Interviewer: The target is the MurNAc-LAA domain-containing protein of Macellibacteroides fermentans: MRKIYLIAGHNLTKSGFGTGANGFLNEAVEAIHLRDEISREMERLGVTPIRDCNTDSLNSVISWLRSKVCKKDILVDIHFNASASASANGTEVVLPNYYNAEERIIAEKLLSTITDTMGTKSRGIKTEKDTAVGTIGILNKPDCNNILLEICFITNQQDVSLYRQSSSFLAINIANILVQLSTDLK

The starting design is a 63-residue minibinder: MDFAERLIRDDELFERFAARMDDEQRDFLRNRYREARDDETSRRRLYRMLSLYLPYRGRFFFR

Backbone model:
């Protein structure tokens, strides 16, 4: 069976404050919450995902992943988007610039699962080049199947409302997909 | 016809299913069902969402 790595974007300070973007929610705090909800539901289904530490730096998380992952494993990095424009909305998935067919299939399943469950707009599948920074270490340095989720815009009131209302269904449905992917080897 | 498809086509069955949920889940499902009545895209999304949910949770609730 292939391992599932669940990573929460950004981190907490030692004092427990969330880093990352802010809006109606804090990105790091909510990414940790969603990661842990998905993990709990996956454990109920008999698959224990491997989670990052809440206070580790990005470089520490990447170094740890590079030392642990196998090529067949799946890494899901959970983020929330933000914009200076309050009207920016929707769900997107970001892949490595040179993604493979399996990464594309996983991204399509996760994107549709999230948008179908939450009712958010789909912003589609992007690559690192589509982002402001152009390269994303968590996507291109660990040697496995790498997927980054942007669940919704925490700066958009409707997106946050949809996320809050659907969160129990969302965690269950993402967990179901990840368990299927962990056990469906070809 | 699978159970997810039955749920989205039958008002009384859907309400019985939703009634088993907590208040927040039930309100969410009712809103999604309302949207699905006249919008094919919303209906297909609800179907796919329920199709994922039911095999793992429905087995526990309907045995």
């Amino acid at each position: 069976m292939r391992k599932i790595y669940l990573i929460a974007g950004h981190n907490l300070t030692k004092s427990g404050f969330g880093t990352g973007a802010n809006g109606f929610l804090n990105e790091a705090v909510e990414a940790i919450h969603l990661r842990d909800e998905i993990s709990r539901e996956m454990e109920r289904l008999g698959v224990t995902p491997i989670r990052d530490c809440n206070t580790d730096s990005l470089n520490s998380v990447i170094s740890w992943l590079r030392s642990k992952v196998c090529k067949k494993d799946i890494l899901v990095d959970i983020h929330f988007n933000a914009s200076a424009s309050a009207s920016a909305n929707g769900t997107e998935v970001v892949l490595p610039n040179y993604y493979n067919a399996e990464e594309r299939i996983i991204a399509e399943k996760l994107l549709s699962t999230i948008t179908d469950t939450m009712g958010t707009k789909s912003r589609g599948i992007k690559t690192e080049k589509d982002t402001a920074v152009g390269t994303i270490g968590i996507l291109n340095k660990p040697d496995c199947n790498n997927i980054l989720l942007e669940i919704c815009f925490i700066t958009n009131q409707q997106d946050v409302s949809l996320y809050r209302q659907s969160s129990s269904f969302l965690a269950i449905n993402i967990a179901n997909i990840l368990v299927q992917l962990s056990t469906d080897l070809k | 016809m699978d159970f997810a498809e039955r749920l989205i086509r039958d008002d009384e069955l859907f309400e019985r299913f939703a009634a088993r949920m907590d208040d927040e889940q039930r309100d969410f499902l009712r809103n999604r069902y309302r949207e699905a009545r006249d919008d094919e895209t919303s209906r297909r999304r609800l179907y796919r969402m329920l199709s994922l949910y039911l095999p793992y949770r429905g087995r526990f609730f309907f045995r």

Where do they meet?

Designer: On a mostly helical target surface. Binder helices 3 and 4 surround target Phe169, while binder Arg32 and Arg45 hydrogen-bond to the backbone around target Asp116. All structures and binding effects here are a model's predictions, presumably reasonable but unmeasured.

Interviewer: What happens with R48N and L52I?

Designer: The variant is predicted to bind more tightly and becomes the template, the design that further substitutions build on. Binder residue 48 trades a salt bridge with target Asp116 for a hydrogen bond. Ile52, like leucine, rests against target Thr113, Asn173 and Ile177. Either substitution could be responsible.

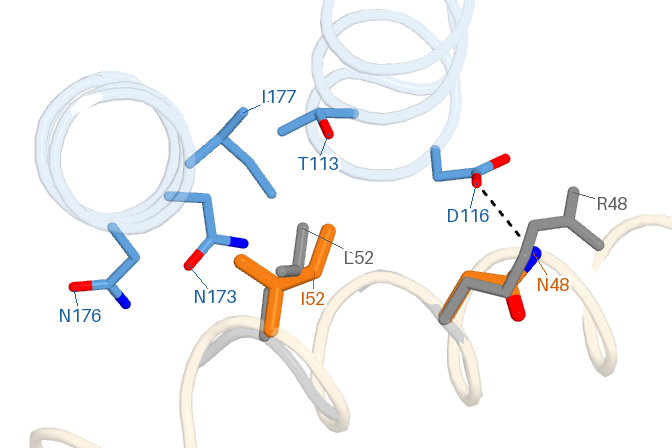
R48N and L52I near target Asp116, Thr113 and Ile177, with old side chains gray, new ones orange and target residues blue. These views use one predicted model apiece and draw its polar contacts as dashes; some don't hold up in repeat predictions, and the text doesn't count them.

Interviewer: And R9E with P55D?

Designer: Computed binding goes up, so both enter the template. Binder residue 9, in helix 1, makes no lasting contact either way. Neither does Pro55, but Asp55 hydrogen-bonds to target Asn176 and Gln180, and neighboring Tyr56 gains a hydrogen bond to target Glu41. These may explain the gain, though P55D is not tested alone.

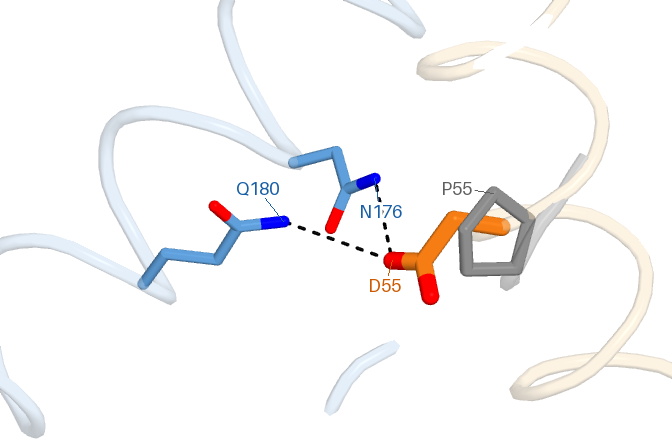
P55D beside target Asn176 and Gln180.

Interviewer: What about L29M, in helix 3?

Designer: It is predicted to bind more weakly. Both side chains touch target Phe169, and binder Met21 now joins them, so the contacts don't explain the drop. Leucine stays.

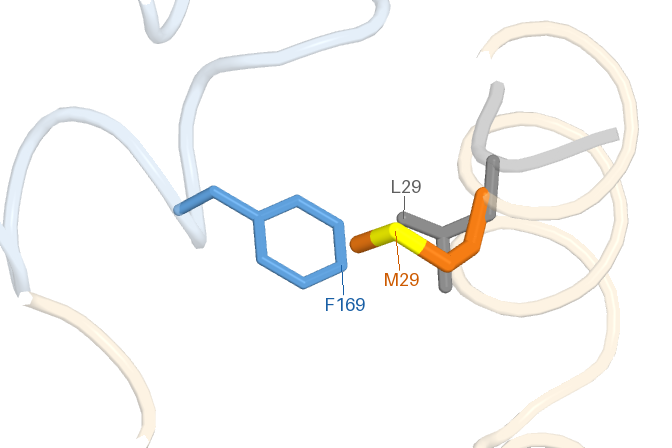
L29M beside target Phe169.

Interviewer: M49Q with Y53A?

Designer: Computed binding falls sharply, and the binder has no reliable placement. In the template, both helix 4 residues lie against target Phe169, with Met49 also touching Thr117 and Tyr53 touching Ile172. Adding a polar amide while removing a ring plausibly spoils this hydrophobic patch.

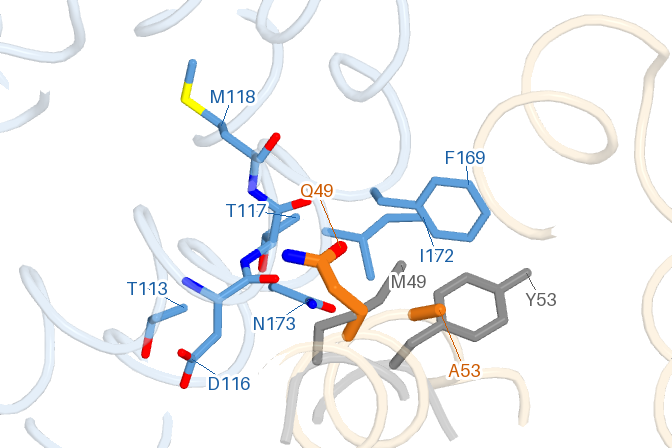
M49Q and Y53A overlaid on the earlier pose, near target Thr117, Phe169 and Ile172.

Interviewer: R45Y with R59Y?

Designer: This pair is predicted to bind far more weakly, with no trustworthy pose. Binder Arg45 normally forms a salt bridge with target Asp116 and a hydrogen bond to the Thr120 backbone, while Arg59 leans on target Leu45. Tyrosine cannot supply that charge, but either substitution could be to blame.

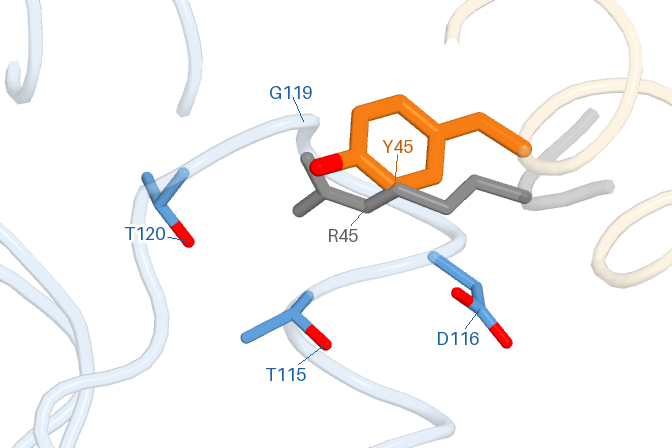
R45Y near target Thr115, Asp116 and Thr120.

Interviewer: How do N31L and R59Q fare?

Designer: Computed binding goes down. Binder residue 31 only grazes target Gln165 before and after. The shorter Gln59 loses target Leu45, while binder Asp55 loses its bond to target Asn176 and Phe60 leaves target Arg44. This end of helix 4 seems to loosen.

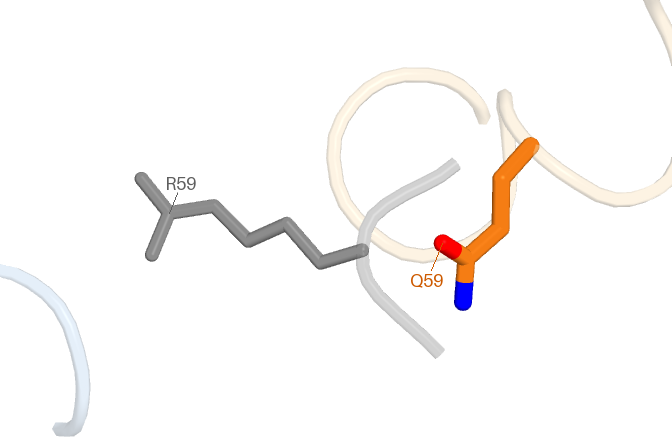
R59Q, with the old binder overlaid on the new pose and no target residue close enough to draw.

Interviewer: E24D with F28L, both in helix 3?

Designer: The prediction is weaker binding. Shortening binder Glu24 nearly removes its contact with target Gln165. Leu28 still meets target Gln165, Ser166 and Phe169, though perhaps less fully than a ring does.

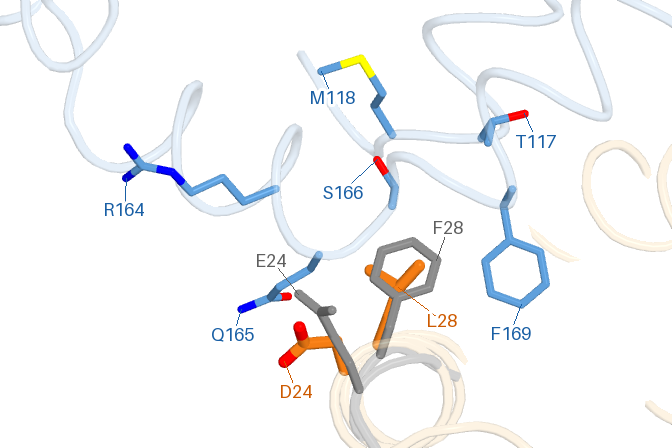
E24D and F28L near target Gln165, Ser166 and Phe169.

Interviewer: What does M49Y do?

Designer: Computed binding drops steeply. The binder's Tyr49 keeps target Thr117 and the backbone hydrogen bond to Asn173, but exchanges Phe169 for Asp116. A rigid ring may be too bulky here.

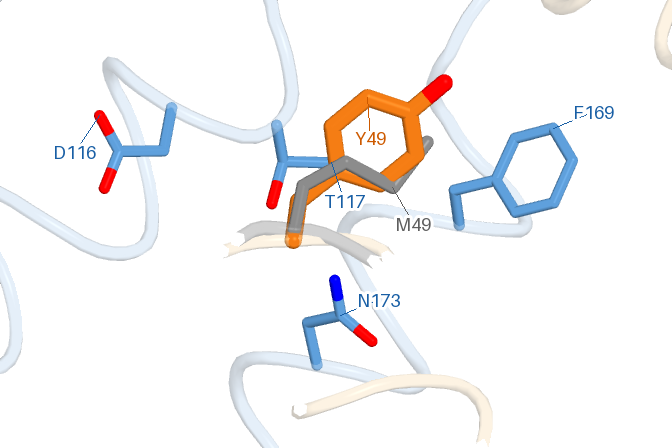
M49Y among target Asp116, Thr117, Phe169 and Asn173.

Interviewer: And M49Y combined with R59D?

Designer: Again the variant is predicted to bind much more weakly than the template, now without a dependable pose. Tyrosine alone is already costly, and shortening binder Arg59, which touches target Leu45, may add to that.

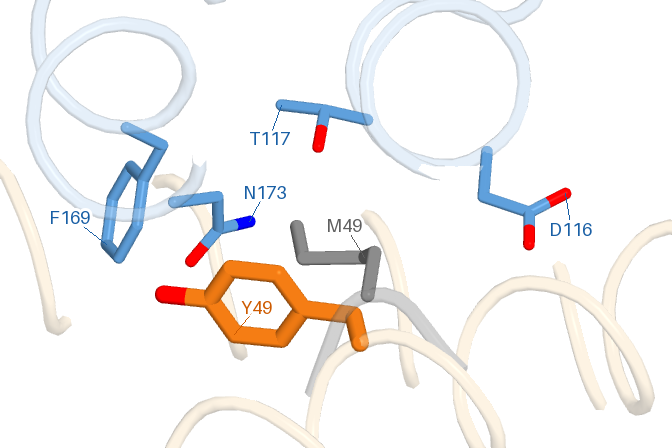
M49Y near target Thr117 and Phe169.

Interviewer: I52L with F60R?

Designer: Computed binding is about level, and the template stands. Binder Leu52 keeps most of isoleucine's contacts, but no longer packs against target Asn176. Arg60 touches target Arg44 as phenylalanine does, although it brings like charges together. The paired changes appear tolerable.

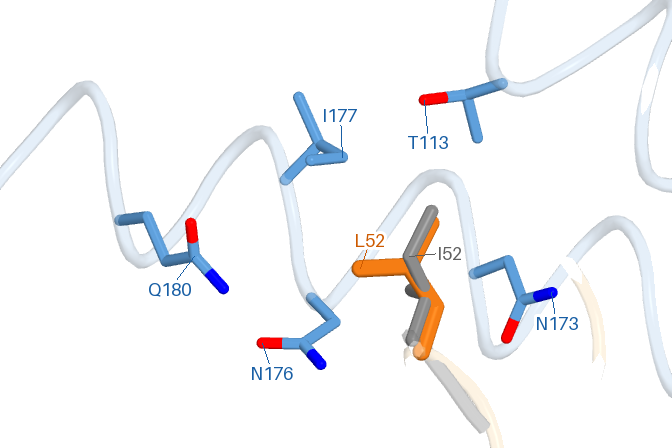
I52L near target Thr113, Asn176 and Ile177.

Interviewer: What about M49A?

Designer: It is predicted to bind more tightly and becomes the template. Binder Ala49 gives up target Phe169 but sits against Asp116 and Thr117, keeping the backbone bond to Asn173. Binder Met21 now reaches target Phe169 and Phe28 reaches target Met118, although Asp55 loses target Gln180. A small side chain probably lets the helices settle better, which also fits tyrosine's result.

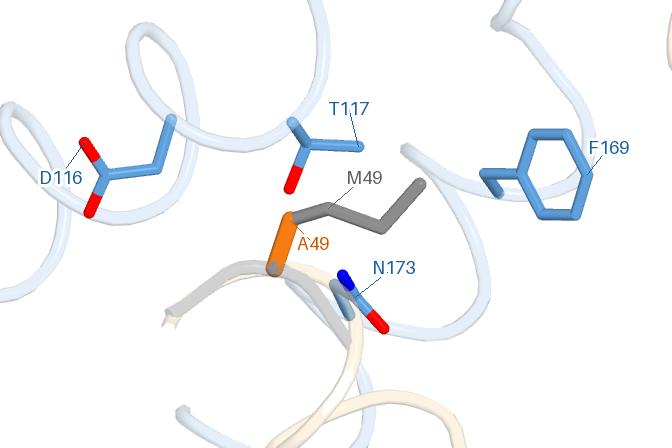
M49A among target Asp116, Thr117, Phe169 and Asn173.

Interviewer: N31W with Y53F?

Designer: Computed binding goes down. Binder Trp31 gains a contact with target Leu162, and Phe53 retains tyrosine's contacts with target Phe169, Ile172 and Asn173. Nothing there explains the decline.

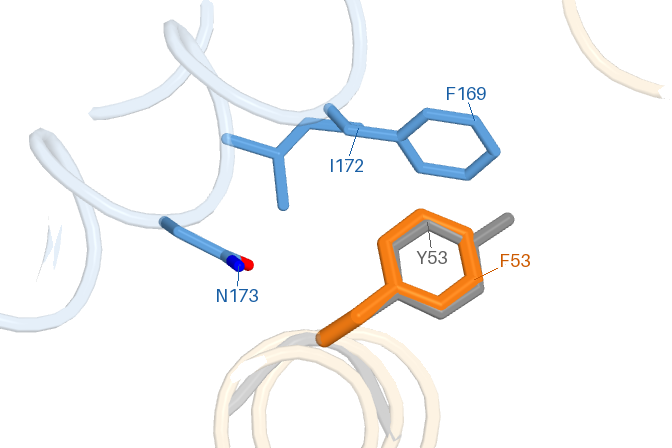
Y53F beside target Phe169, Ile172 and Asn173.

Interviewer: Q25E with F28I?

Designer: Predicted binding is far weaker, and the pose becomes uncertain. In the template, binder Gln25 hydrogen-bonds to target Ser168 and touches Phe169, while Phe28 spans target Met118, Leu162, Gln165, Ser166 and Phe169. A charge beside that patch, the missing ring, or both could be responsible.

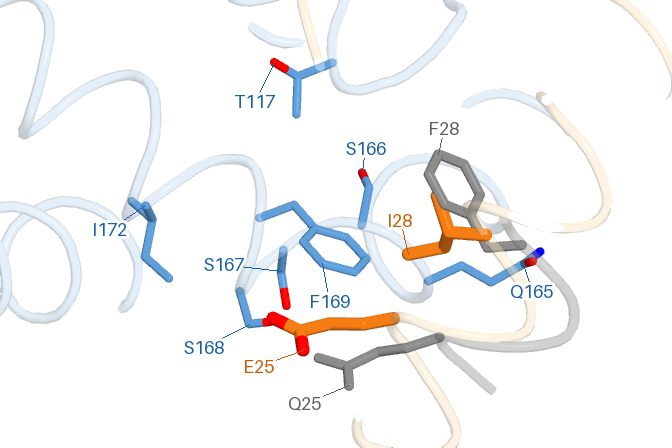
Q25E and F28I overlaid on the earlier pose, near target Gln165, Ser168 and Phe169.

Interviewer: E24D with F60R?

Designer: Computed binding hardly moves, so neither is kept. Binder Asp24 only brushes target Gln165, Arg60 sits by target Arg44, and Asp55 regains target Gln180. This suggests F28L caused the earlier loss alongside E24D, though the backgrounds differ.

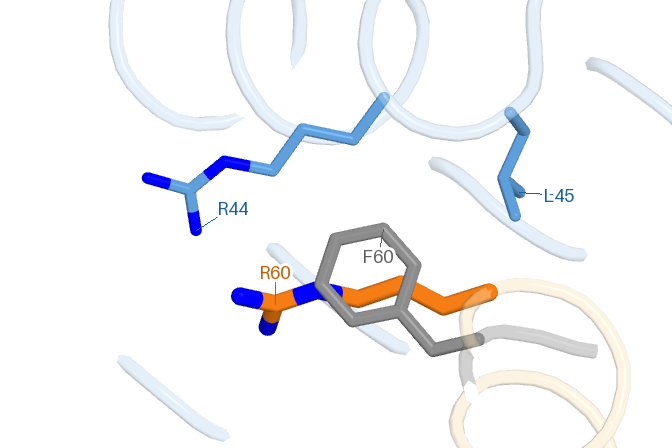
F60R beside target Arg44 and Leu45.

Interviewer: R20G with Q25I?

Designer: The variant is predicted to bind more weakly. Binder Ile25 still touches target Phe169 but cannot hydrogen-bond to Ser168, and Met21 loses target Phe169. Residue 20 has no stable target contact either way, though glycine could destabilize helix 2.

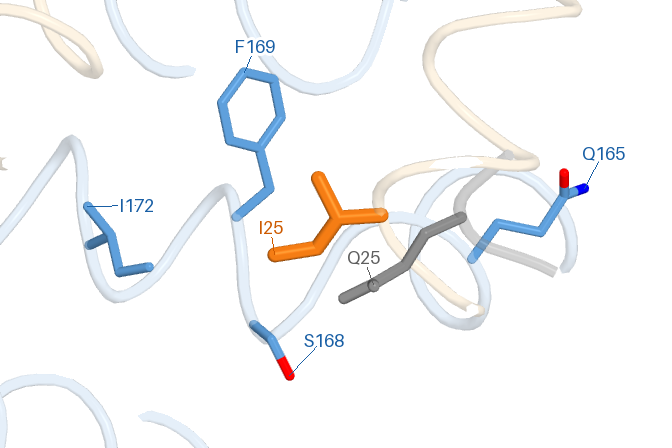
Q25I near target Ser168 and Phe169.

Interviewer: S42E with Y53F?

Designer: Down goes computed binding. Binder residue 42 stays clear of the target, Phe53 keeps tyrosine's contacts, and Arg45 stops packing against target Thr115. Both variants carrying Y53F decline, hinting that the hydroxyl matters, but it is never removed alone.

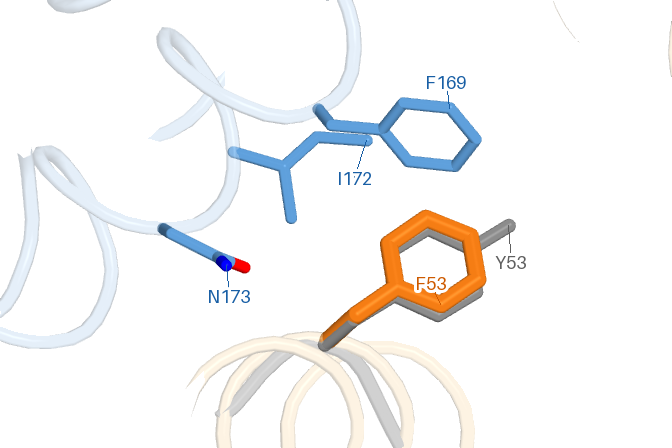
Y53F near target Phe169 and Ile172.

Interviewer: Q25I with F60R?

Designer: Predicted binding is essentially unchanged, and the template stays. Binder Ile25 merely skims target Gln165 and Ser168, while Arg60 again adjoins target Arg44. The Ser168 hydrogen bond thus looks dispensable here, and R20G may explain the earlier decline.

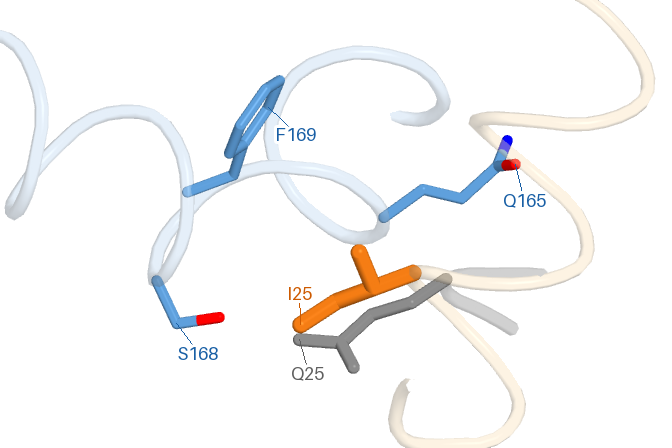
Q25I near target Gln165, Ser168 and Phe169.

Interviewer: E24A with Y56E?

Designer: Computed binding plunges, leaving no credible pose. In the template, binder Glu24 touches target Gln165, while Tyr56 hydrogen-bonds to target Glu41 and lies against Leu45, Ile172 and Asn176. Glutamate would remove that ring and put a negative charge near Glu41, a likely cause, though not isolated.

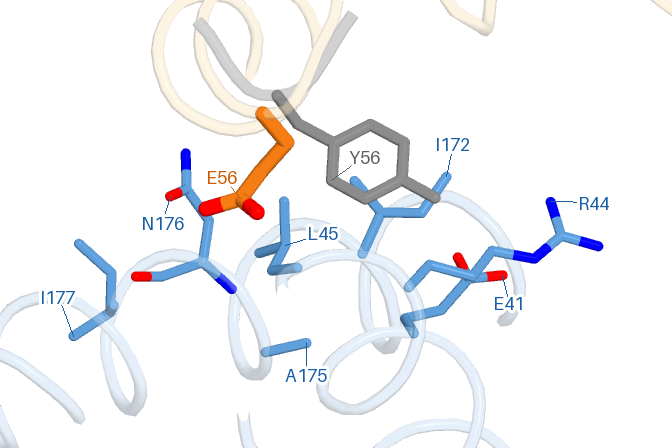
Y56E overlaid on the earlier pose, near target Glu41, Leu45, Ile172 and Asn176.

Interviewer: Which design comes out best?

Designer: The template carrying R9E, R48N, M49A, L52I and P55D. It has a confidently modelled interface and is predicted to bind far more tightly than the start: MDFAERLIEDDELFERFAARMDDEQRDFLRNRYREARDDETSRRRLYNALSIYLDYRGRFFFR

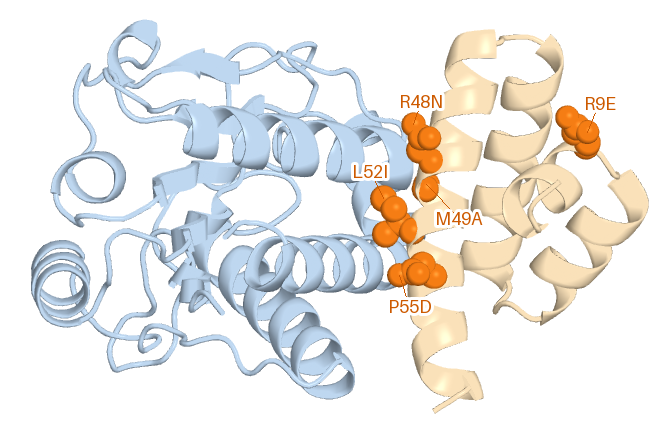
The final complex, with the target pale blue, the binder pale orange and side chains that differ from the start as orange spheres.

Interviewer: What does this target want from a binder?

Designer: The predictions favor hydrophobic cover for target Phe169 from binder Phe28, Leu29 and Tyr53, with a small alanine at 49. Around target Asp116, they favor binder Arg32 and Arg45 bonding to the backbone, Arg45 supplying positive charge, and Asn48 a hydrogen bond. Further along helix 4, they favor isoleucine or leucine at 52, Asp55 facing target Asn176, Tyr56 bridging target Glu41 and Ile172, and Arg59 reaching target Leu45.

They disfavor a bulky ring at 49 and methionine at 29. Less certainly, since the evidence comes from paired substitutions, they argue against replacing Phe28, Arg45, Tyr53, Tyr56 or Arg59, and especially against an acidic side chain facing target Glu41.